# Designing an antibody against a DUF433 protein

Our target is a bacterial protein containing a DUF433 domain, and our binder is an antibody Fv.

Target: MRRATSNAYNKLIKLAFEEQKLMFNNSSIISVSPDVMGGTPVFAGTRVPVQTLLDYLKAGESINDFLDGFPTVTREQVIAFLEEAGNNLVSMVA

Starting antibody: VH: QVQLQESGPGLVKPSETLSLTCTVSGGSITEKRSEWGWIRQPPGKGLEWIGSINQNLTPSYNPSLKSRVTISVDTSKNQFSLKMNSMTAADTAVYYCARNFHSRYSEDSDGTIQLFDYWGQGTLVTVSS VL: QSALTQPPSVSGAPGQRVAISCTGSSANVGSSNGVHWYQQLPRTAPKLLIYGNDLRPSGVPDRFSGSQSGTSASLVITGLQPEDEADYFCQSFDNILLVDVFGTGTKVTVL

Structure prediction before any mutation:
Amino acid sequence: MRRATSNAYNKLIKLAFEEQKLMFNNSSIISVSPDVMGGTPVFAGTRVPVQTLLDYLKAGESINDFLDGFPTVTREQVIAFLEEAGNNLVSMVA
Amino acid sequence: QVQLQESGPGLVKPSETLSLTCTVSGGSITEKRSEWGWIRQPPGKGLEWIGSINQNLTPSYNPSLKSRVTISVDTSKNQFSLKMNSMTAADTAVYYCARNFHSRYSEDSDGTIQLFDYWGQGTLVTVSS
Amino acid sequence: QSALTQPPSVSGAPGQRVAISCTGSSANVGSSNGVHWYQQLPRTAPKLLIYGNDLRPSGVPDRFSGSQSGTSASLVITGLQPEDEADYFCQSFDNILLVDVFGTGTKVTVL
């Protein structure tokens, strides 16, 4: 049974999305704004897309190499991003 | 030492597209810690950042101009370019290309340093009306 | 996005001290980001003069100094020389709008 037929189910889903958005946007890790860089998620206070870190890591580059190339991002932001992403993903499946 | 040189037409008709190129020598446009920017200065007025493109080819644009601006790179020629659509008399200005160098006060500090250390000589673009 | 506010002009006699203010917001001048200063001689491109609030690039005389406090920064020229007659611009990064912001510019006149 997949569908709730009540307004309460829809409100619960909306609240879950808002909590997830607030949790992610309230961190000092990343920022997203439709009026800034077309809504590209960036490390907070920088013009560096989060996707750039992911592309570096997928290509086998180190965190140190990424930070050397994009020094406006801090190591603390990178580590916090990876920990939050991993923790959130684990929480969703647990 | 990095050197930058603007090239392109000095006269553009209203409603047409401006196309400028910046040739970089003495360094690579894919070097770390750098963005490559366009800045303009209307006669007798201040400087306005138009946009920049980083070494990973991600552009950033001034929100007031973003609908009309495209910045691109030709890595084989070590050049980056500006296209600005729908030119008007208000767009008459000296256009500079510049290197936007990025650093920090110290490793993992809160403070960033994002400055323009090398500039082209500038090129005057007049929009005829 | 607003330009950083500077006085339109300041003047001084040779040997005197002049100061140029640069006022912004908490997102730019008042953030942890450094304020940078450029000298623009007549009909030339801007040249980096001060960076990171108070640091001088190699070749810049020590009579140029900078400071930052609150949402304001200051460029000070001591021992004013005739060759210092130029336009001066401050610049900062706005860490909310993610834009580079320049000041309105100050013309320094040497009397």

The site is mostly loops, with the target's R47 on one side and its D68 to T72 stretch on the other. Every structure and outcome we discuss is computed, not measured.

Antibody residues are marked heavy or light and numbered sequentially along each chain; unmarked residues are the target's. At the outset, heavy E35 and light D100 form salt bridges with R47, while heavy K32 and heavy R33 pair with D68. We compare each variant with the reference, meaning the best design so far.

## Light L97V

With light L97V, computed binding is essentially unchanged. This CDR-L3 leucine only grazes V36, and so does valine, so its extra length probably contributes little. We keep the starting design.

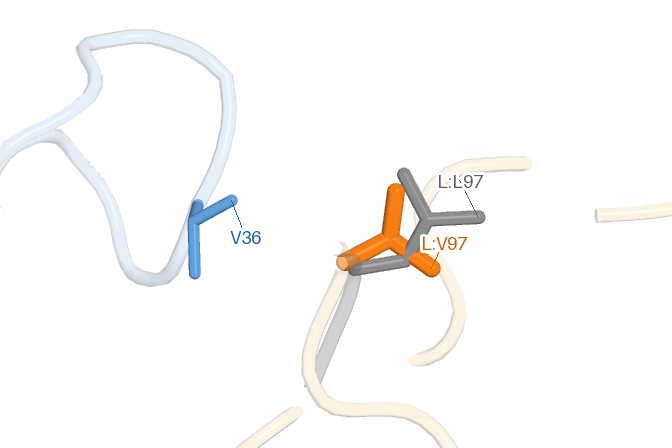
Light L97V beside V36, with the old side chain gray, the new one orange and target residues blue. These views use one predicted model apiece and draw its polar contacts as dashes; only those that persist from model to model count as bonds in the text.

## Light F93Y + light L98Q

Light F93Y + light L98Q is expected to be a far weaker binder, and we drop it. In CDR-L3, light F93 rests against R47, while light L98 lies across V36, G45, T46 and R47 and hydrogen-bonds to R47 through its backbone. Both substitutions add polarity where nonpolar packing may be needed, but the variant has no reliable pose to inspect.

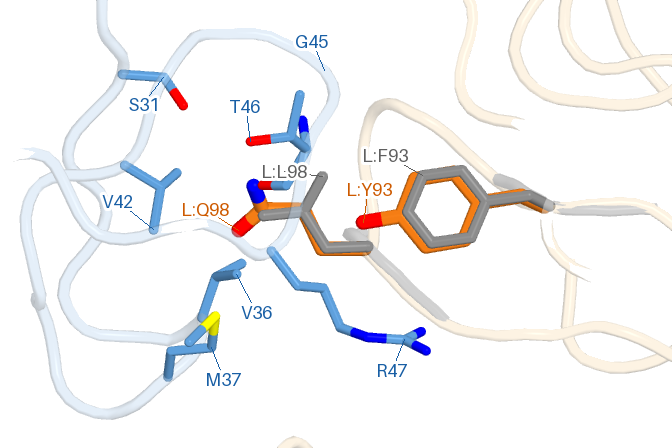
Light F93Y + light L98Q, overlaid on the reference pose near V36, G45, T46 and R47.

## Heavy N56I + light L98K

Computed binding falls sharply with heavy N56I + light L98K. Heavy N56, in CDR-H2, only brushes T52 and F70. The lysine replaces a well-packed leucine and could bring positive charge near R47, a plausible cost, though the placement is uncertain and neither substitution is isolated. The reference stands.

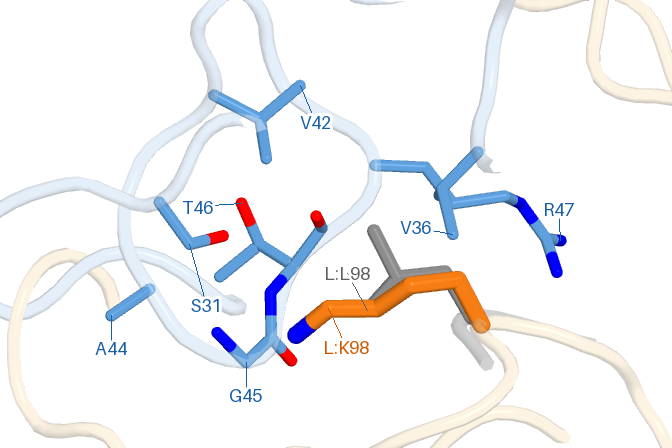
Light L98K, overlaid on the reference pose near V36 and R47.

## Light L98F + light V99T

Light L98F + light V99T sends computed binding far down and is set aside. Phenylalanine stays hydrophobic, but its rigid ring may not fit where leucine does. Threonine adds a hydroxyl at a position that scarcely reaches R47. Without a dependable pose, either could be responsible.

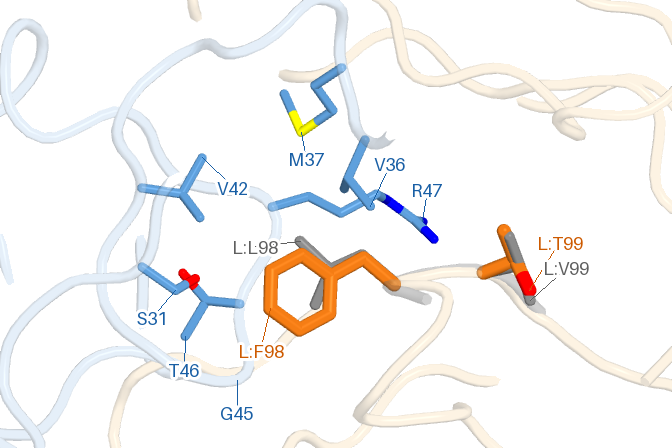
Light L98F + light V99T, overlaid on the reference pose near V36, M37 and R47.

## Heavy N56A

Computed binding goes up with heavy N56A. Where asparagine merely skimmed T52 and F70, alanine packs against F70. A small nonpolar group probably suits that aromatic surface better than an amide does. This variant becomes the reference.

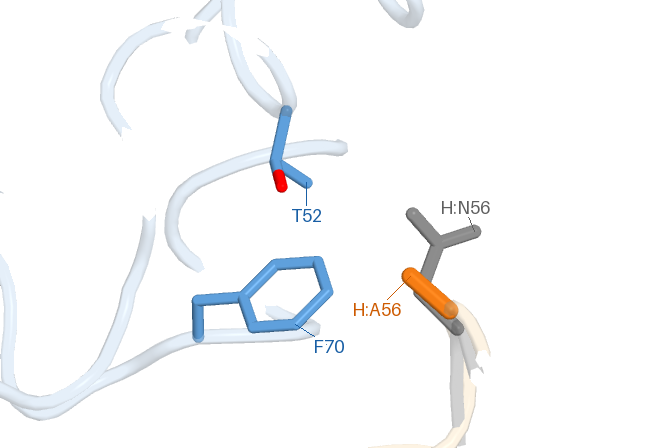
Heavy N56A with T52 and F70.

## Heavy R104K

Heavy R104K leaves computed binding about level. The CDR-H3 arginine packs against P71 and hydrogen-bonds to the backbones of P71 and T72. Lysine keeps the P71 contacts but loses the T72 bond, and heavy D110 now lies near the like-charged E76. Either long, positive side chain seems to serve, and arginine stays.

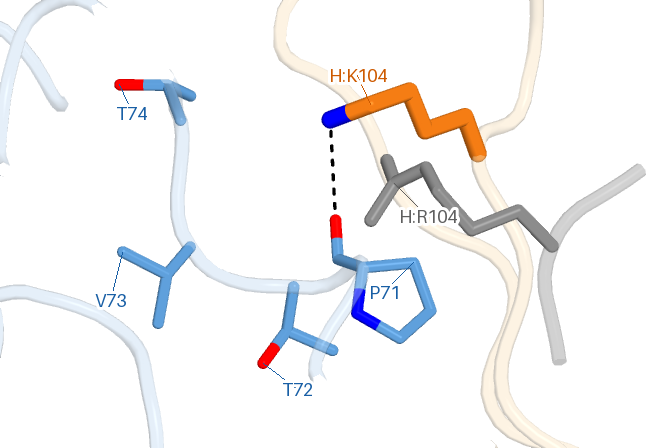
Heavy R104K with P71 and T72.

## Heavy T58G + light N95G

We expect heavy T58G + light N95G to be a much weaker binder. Glycine gives up the CDR-H2 threonine's packing on P49, while light position 95 stays marginal against G45. The pose shifts: heavy L57 meets V48, T52 and F70, but heavy Q55 loses G69 and F70, and heavy A56 leaves F70. Lost packing and looser loops may both contribute. We keep neither glycine.

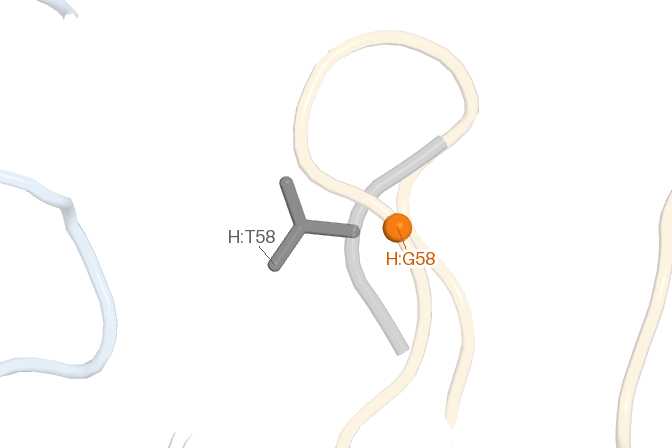
Heavy T58G, with the earlier binder overlaid on the new pose and no target residue close enough to draw.

## Heavy T112Y + light V99W

For heavy T112Y + light V99W, computed binding drops steeply. Heavy T112, in CDR-H3, sits against T72, and light V99 is at the fringe of R47. Large aromatics could crowd the interface or distort these loops, although no trustworthy pose emerges to show it. The reference is unchanged.

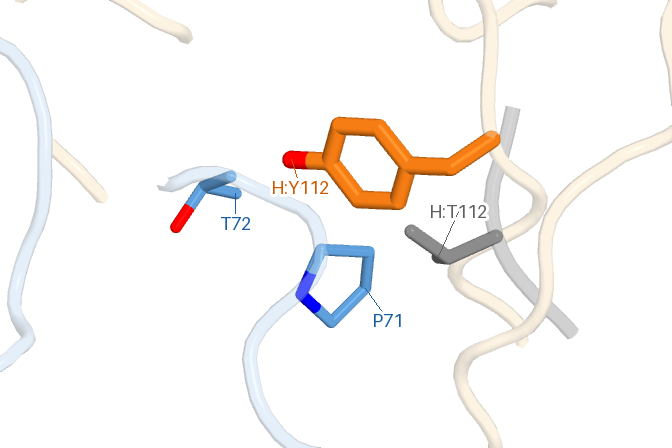
Heavy T112Y with P71 and T72.

## Light F93L + light I96K + light D100L

Light F93L + light I96K + light D100L is expected to be a far weaker binder and goes no further. It removes both the ring against R47 and a carboxylate that pairs with it, and puts lysine where isoleucine grazed V36. Stripping R47 of partners is a likely cause, but the model cannot place this variant with confidence.

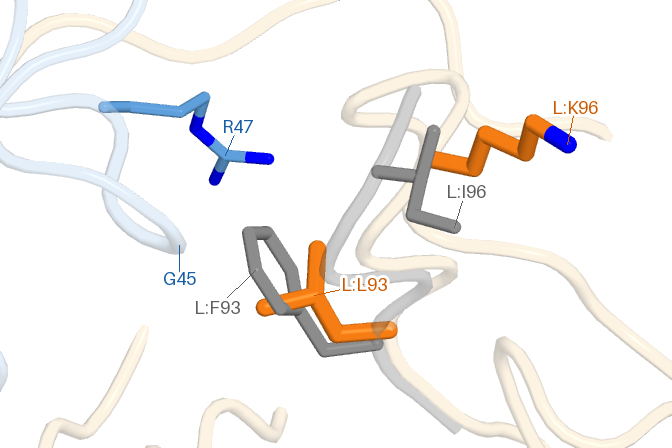
Light I96K + light F93L, overlaid on the reference pose near G45 and R47.

## Heavy Q55H + light S32R + light N95T

Heavy Q55H + light S32R + light N95T is expected to be a stronger binder. In CDR-H2, histidine preserves glutamine's hydrogen bond to the G69 backbone and its contact with F70, and adds packing on G69. In CDR-L1, arginine reaches the T72 backbone, where serine had no stable contact. Threonine settles against G45 more closely than asparagine did.

Meanwhile, heavy R104 trades its backbone partner T72 for L67, and heavy D110 approaches E76. Closer engagement of exposed backbone may explain the gain, but no single substitution can claim it. All three enter the reference.

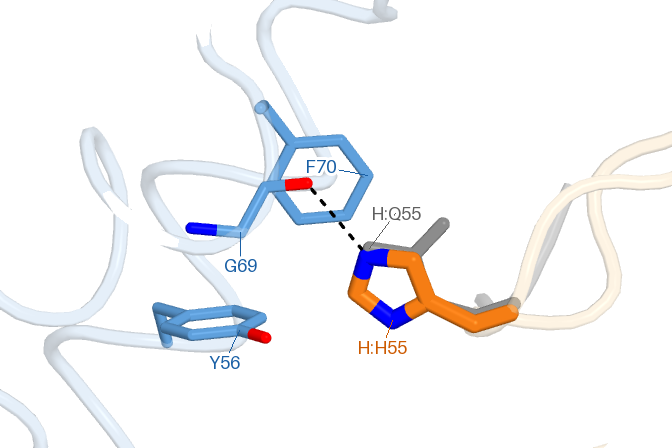
Heavy Q55H with Y56, G69 and F70.

## Heavy S103W + light R32N + light T95R

Computed binding holds roughly steady with heavy S103W + light R32N + light T95R. Tryptophan in CDR-H3 grazes P71 just as serine did, and the new arginine still packs on G45. The shorter asparagine loses the T72 hydrogen bond, and the bonds from heavy N100 to R47 and heavy R104 to L67 also go.

Perhaps in compensation, heavy R33 regains a backbone bond with G69, and heavy D110 leaves E76. The light R32 bond therefore looks dispensable here, but we retain the reference.

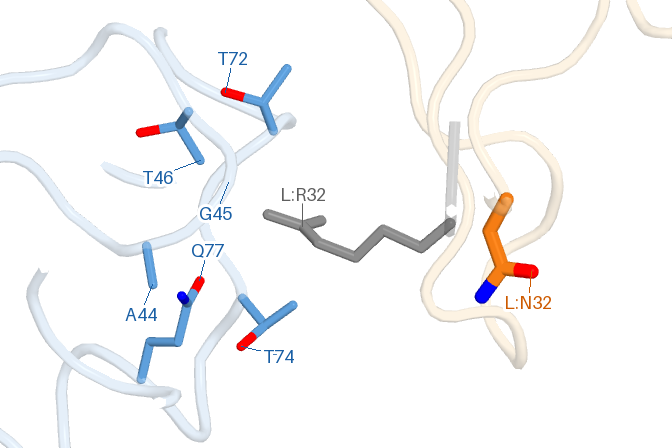
Light R32N with G45, T72, T74 and Q77.

## Heavy S103I + heavy R104N + light L98N

Heavy S103I + heavy R104N + light L98N takes computed binding far down, so we discard it. Isoleucine replaces a peripheral serine, while the asparagines displace longer residues, one engaging L67 and P71, the other covering V36 and G45 to R47. A short amide may be unable to do either job, though no convincing pose confirms this.

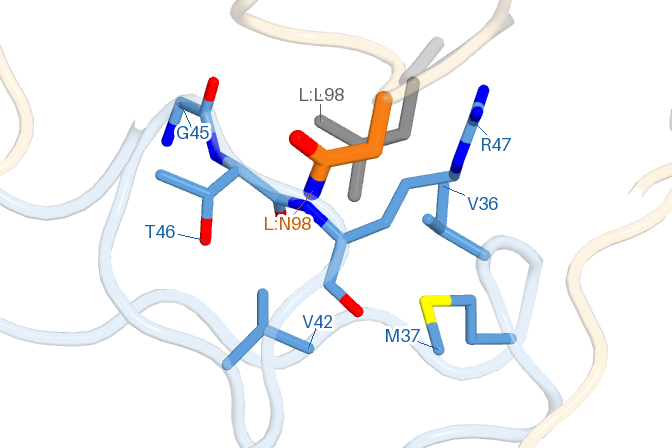
Light L98N, overlaid on the reference pose near V36, G45, T46 and R47.

## Heavy W36R + light N33Y

With heavy W36R + light N33Y, computed binding goes up. The CDR-L1 asparagine has no lasting contact, whereas tyrosine hydrogen-bonds to the G45 backbone and packs on T72, spanning both sides of the site. That is an attractive explanation, but heavy position 36 in CDR-H1 could act indirectly, even though neither residue there holds a target contact.

Elsewhere, heavy S60 gains M37 and heavy R33 recovers its G69 backbone bond. Heavy A56 leaves F70, heavy Q114 leaves T72, and heavy R104 releases L67. We adopt both substitutions.

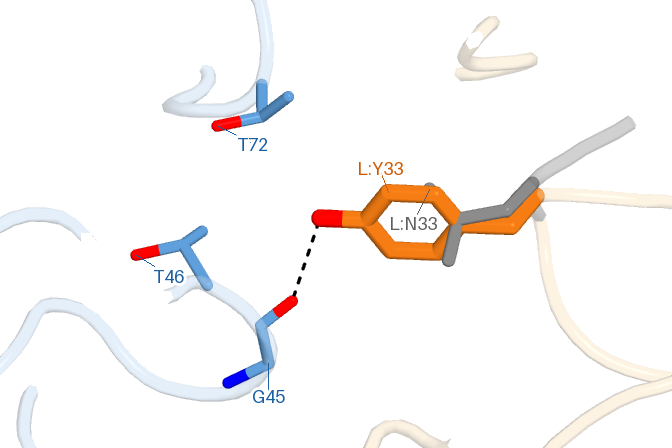
Light N33Y with G45, T46 and T72.

## Heavy S60N + light V99T

Heavy S60N + light V99T is expected to be a much weaker binder. Yet asparagine in CDR-H2 still packs on M37 and R47, and threonine brushes R47 as valine did. The contacts do not explain this loss, and we stay with the reference.

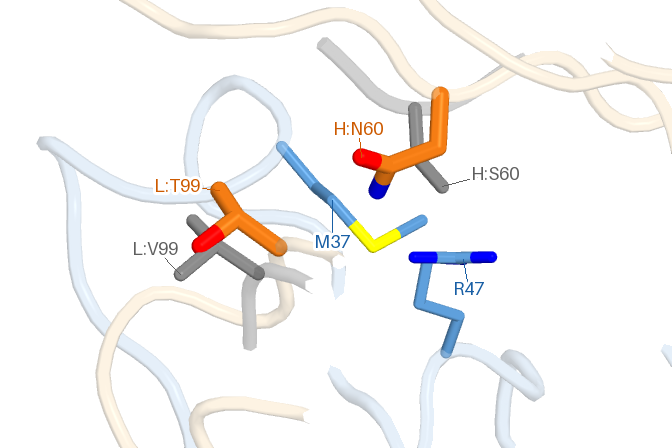
Heavy S60N + light V99T with M37 and R47.

## Heavy R33Y + light Y33L + light D100G

Computed binding plunges with heavy R33Y + light Y33L + light D100G. Heavy R33, in CDR-H1, pairs with D68, bonds to the D68 and G69 backbones, and packs on G69 and P71. The variant removes its charge, the hydroxyl that reaches G45, and a carboxylate facing R47. Any of these could matter, and the pose is unresolved. None is carried forward.

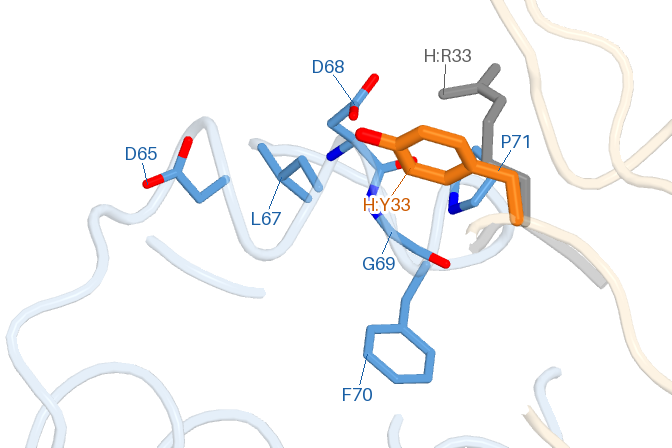
Heavy R33Y, overlaid on the reference pose near D68, G69 and P71.

## Heavy H55S + heavy S60K + light Y33Q

We expect a far weaker binder from heavy H55S + heavy S60K + light Y33Q. It removes the rings lying against G69 and F70 and against T72, and introduces lysine next to R47. Lost packing and charge repulsion are reasonable guesses, with no secure pose to check them. The reference remains.

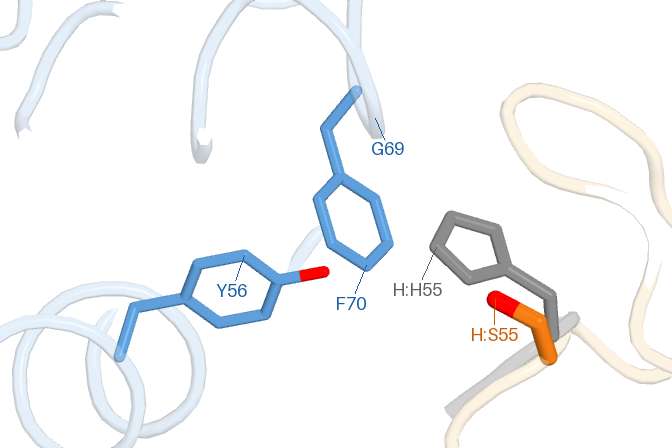
Heavy H55S, overlaid on the reference pose near Y56, G69 and F70.

## Heavy S103G + heavy D110L + light F93I

Heavy S103G + heavy D110L + light F93I lowers computed binding greatly and is not kept. Glycine still grazes P71, and leucine in CDR-H3 removes the like charge near E76 without forming a contact. Isoleucine, however, loses the phenylalanine's packing on T46 and R47, while heavy S60 leaves M37 and light T95 loosens from G45. These losses may outweigh any electrostatic relief.

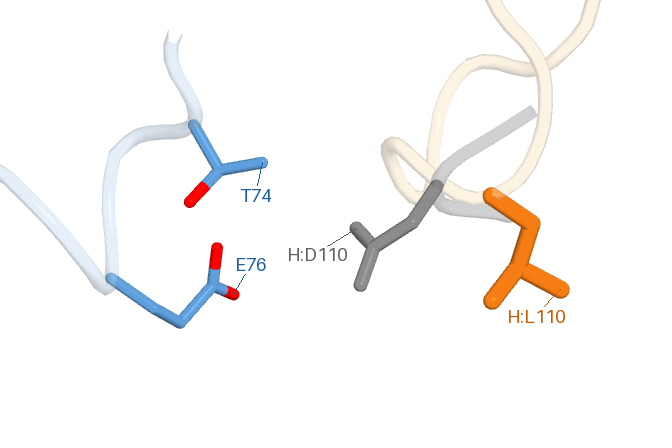
Heavy D110L with T74 and E76.

## What this target asks of a binder

The best design combines heavy W36R + heavy Q55H + heavy N56A with light S32R + light N33Y + light N95T. It has a confidently modelled interface and is expected to be a far stronger binder than our starting antibody.

Best design: VH: QVQLQESGPGLVKPSETLSLTCTVSGGSITEKRSERGWIRQPPGKGLEWIGSINHALTPSYNPSLKSRVTISVDTSKNQFSLKMNSMTAADTAVYYCARNFHSRYSEDSDGTIQLFDYWGQGTLVTVSS VL: QSALTQPPSVSGAPGQRVAISCTGSSANVGSRYGVHWYQQLPRTAPKLLIYGNDLRPSGVPDRFSGSQSGTSASLVITGLQPEDEADYFCQSFDTILLVDVFGTGTKVTVL

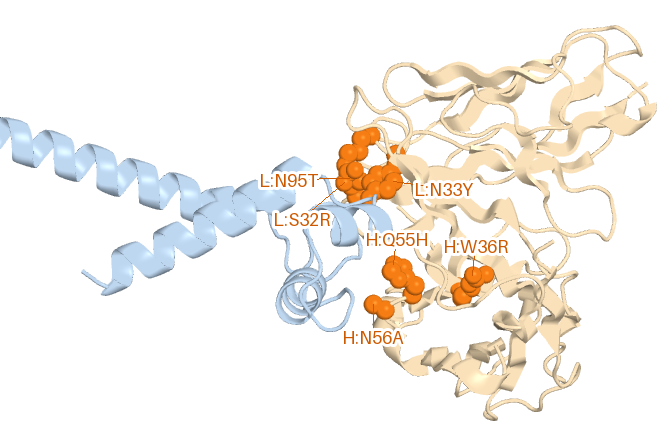
The whole final complex, with the target pale blue, the binder pale orange and side chains that differ from the start as orange spheres.

The predictions favor surrounding R47 with carboxylates at heavy E35 and light D100, a hydrogen-bond partner at heavy N100, and aromatics at heavy W49 and light F93. Alongside, they favor leucine at light 98 over V36, G45 and T46. Every variant replacing light F93 or light L98 fares much worse, though always with other substitutions present.

Across the site, they favor arginine at heavy 33 for D68, and side chains that both pack and hydrogen-bond to backbone: histidine at heavy 55 and tyrosine at light 33. Small residues suit heavy 56 and heavy 60, and threonines at heavy 58 and heavy 112 cover P49 and T72. Heavy 104 accepts arginine or lysine, while light 32, 95 and 97 and heavy 103 show some latitude.

Finally, the predictions argue against removing R47's partners, placing lysine beside it, or giving up established packing for glycine or extra bulk. Most of these warnings come from combined substitutions, so they apply more firmly to the combinations than to any one residue.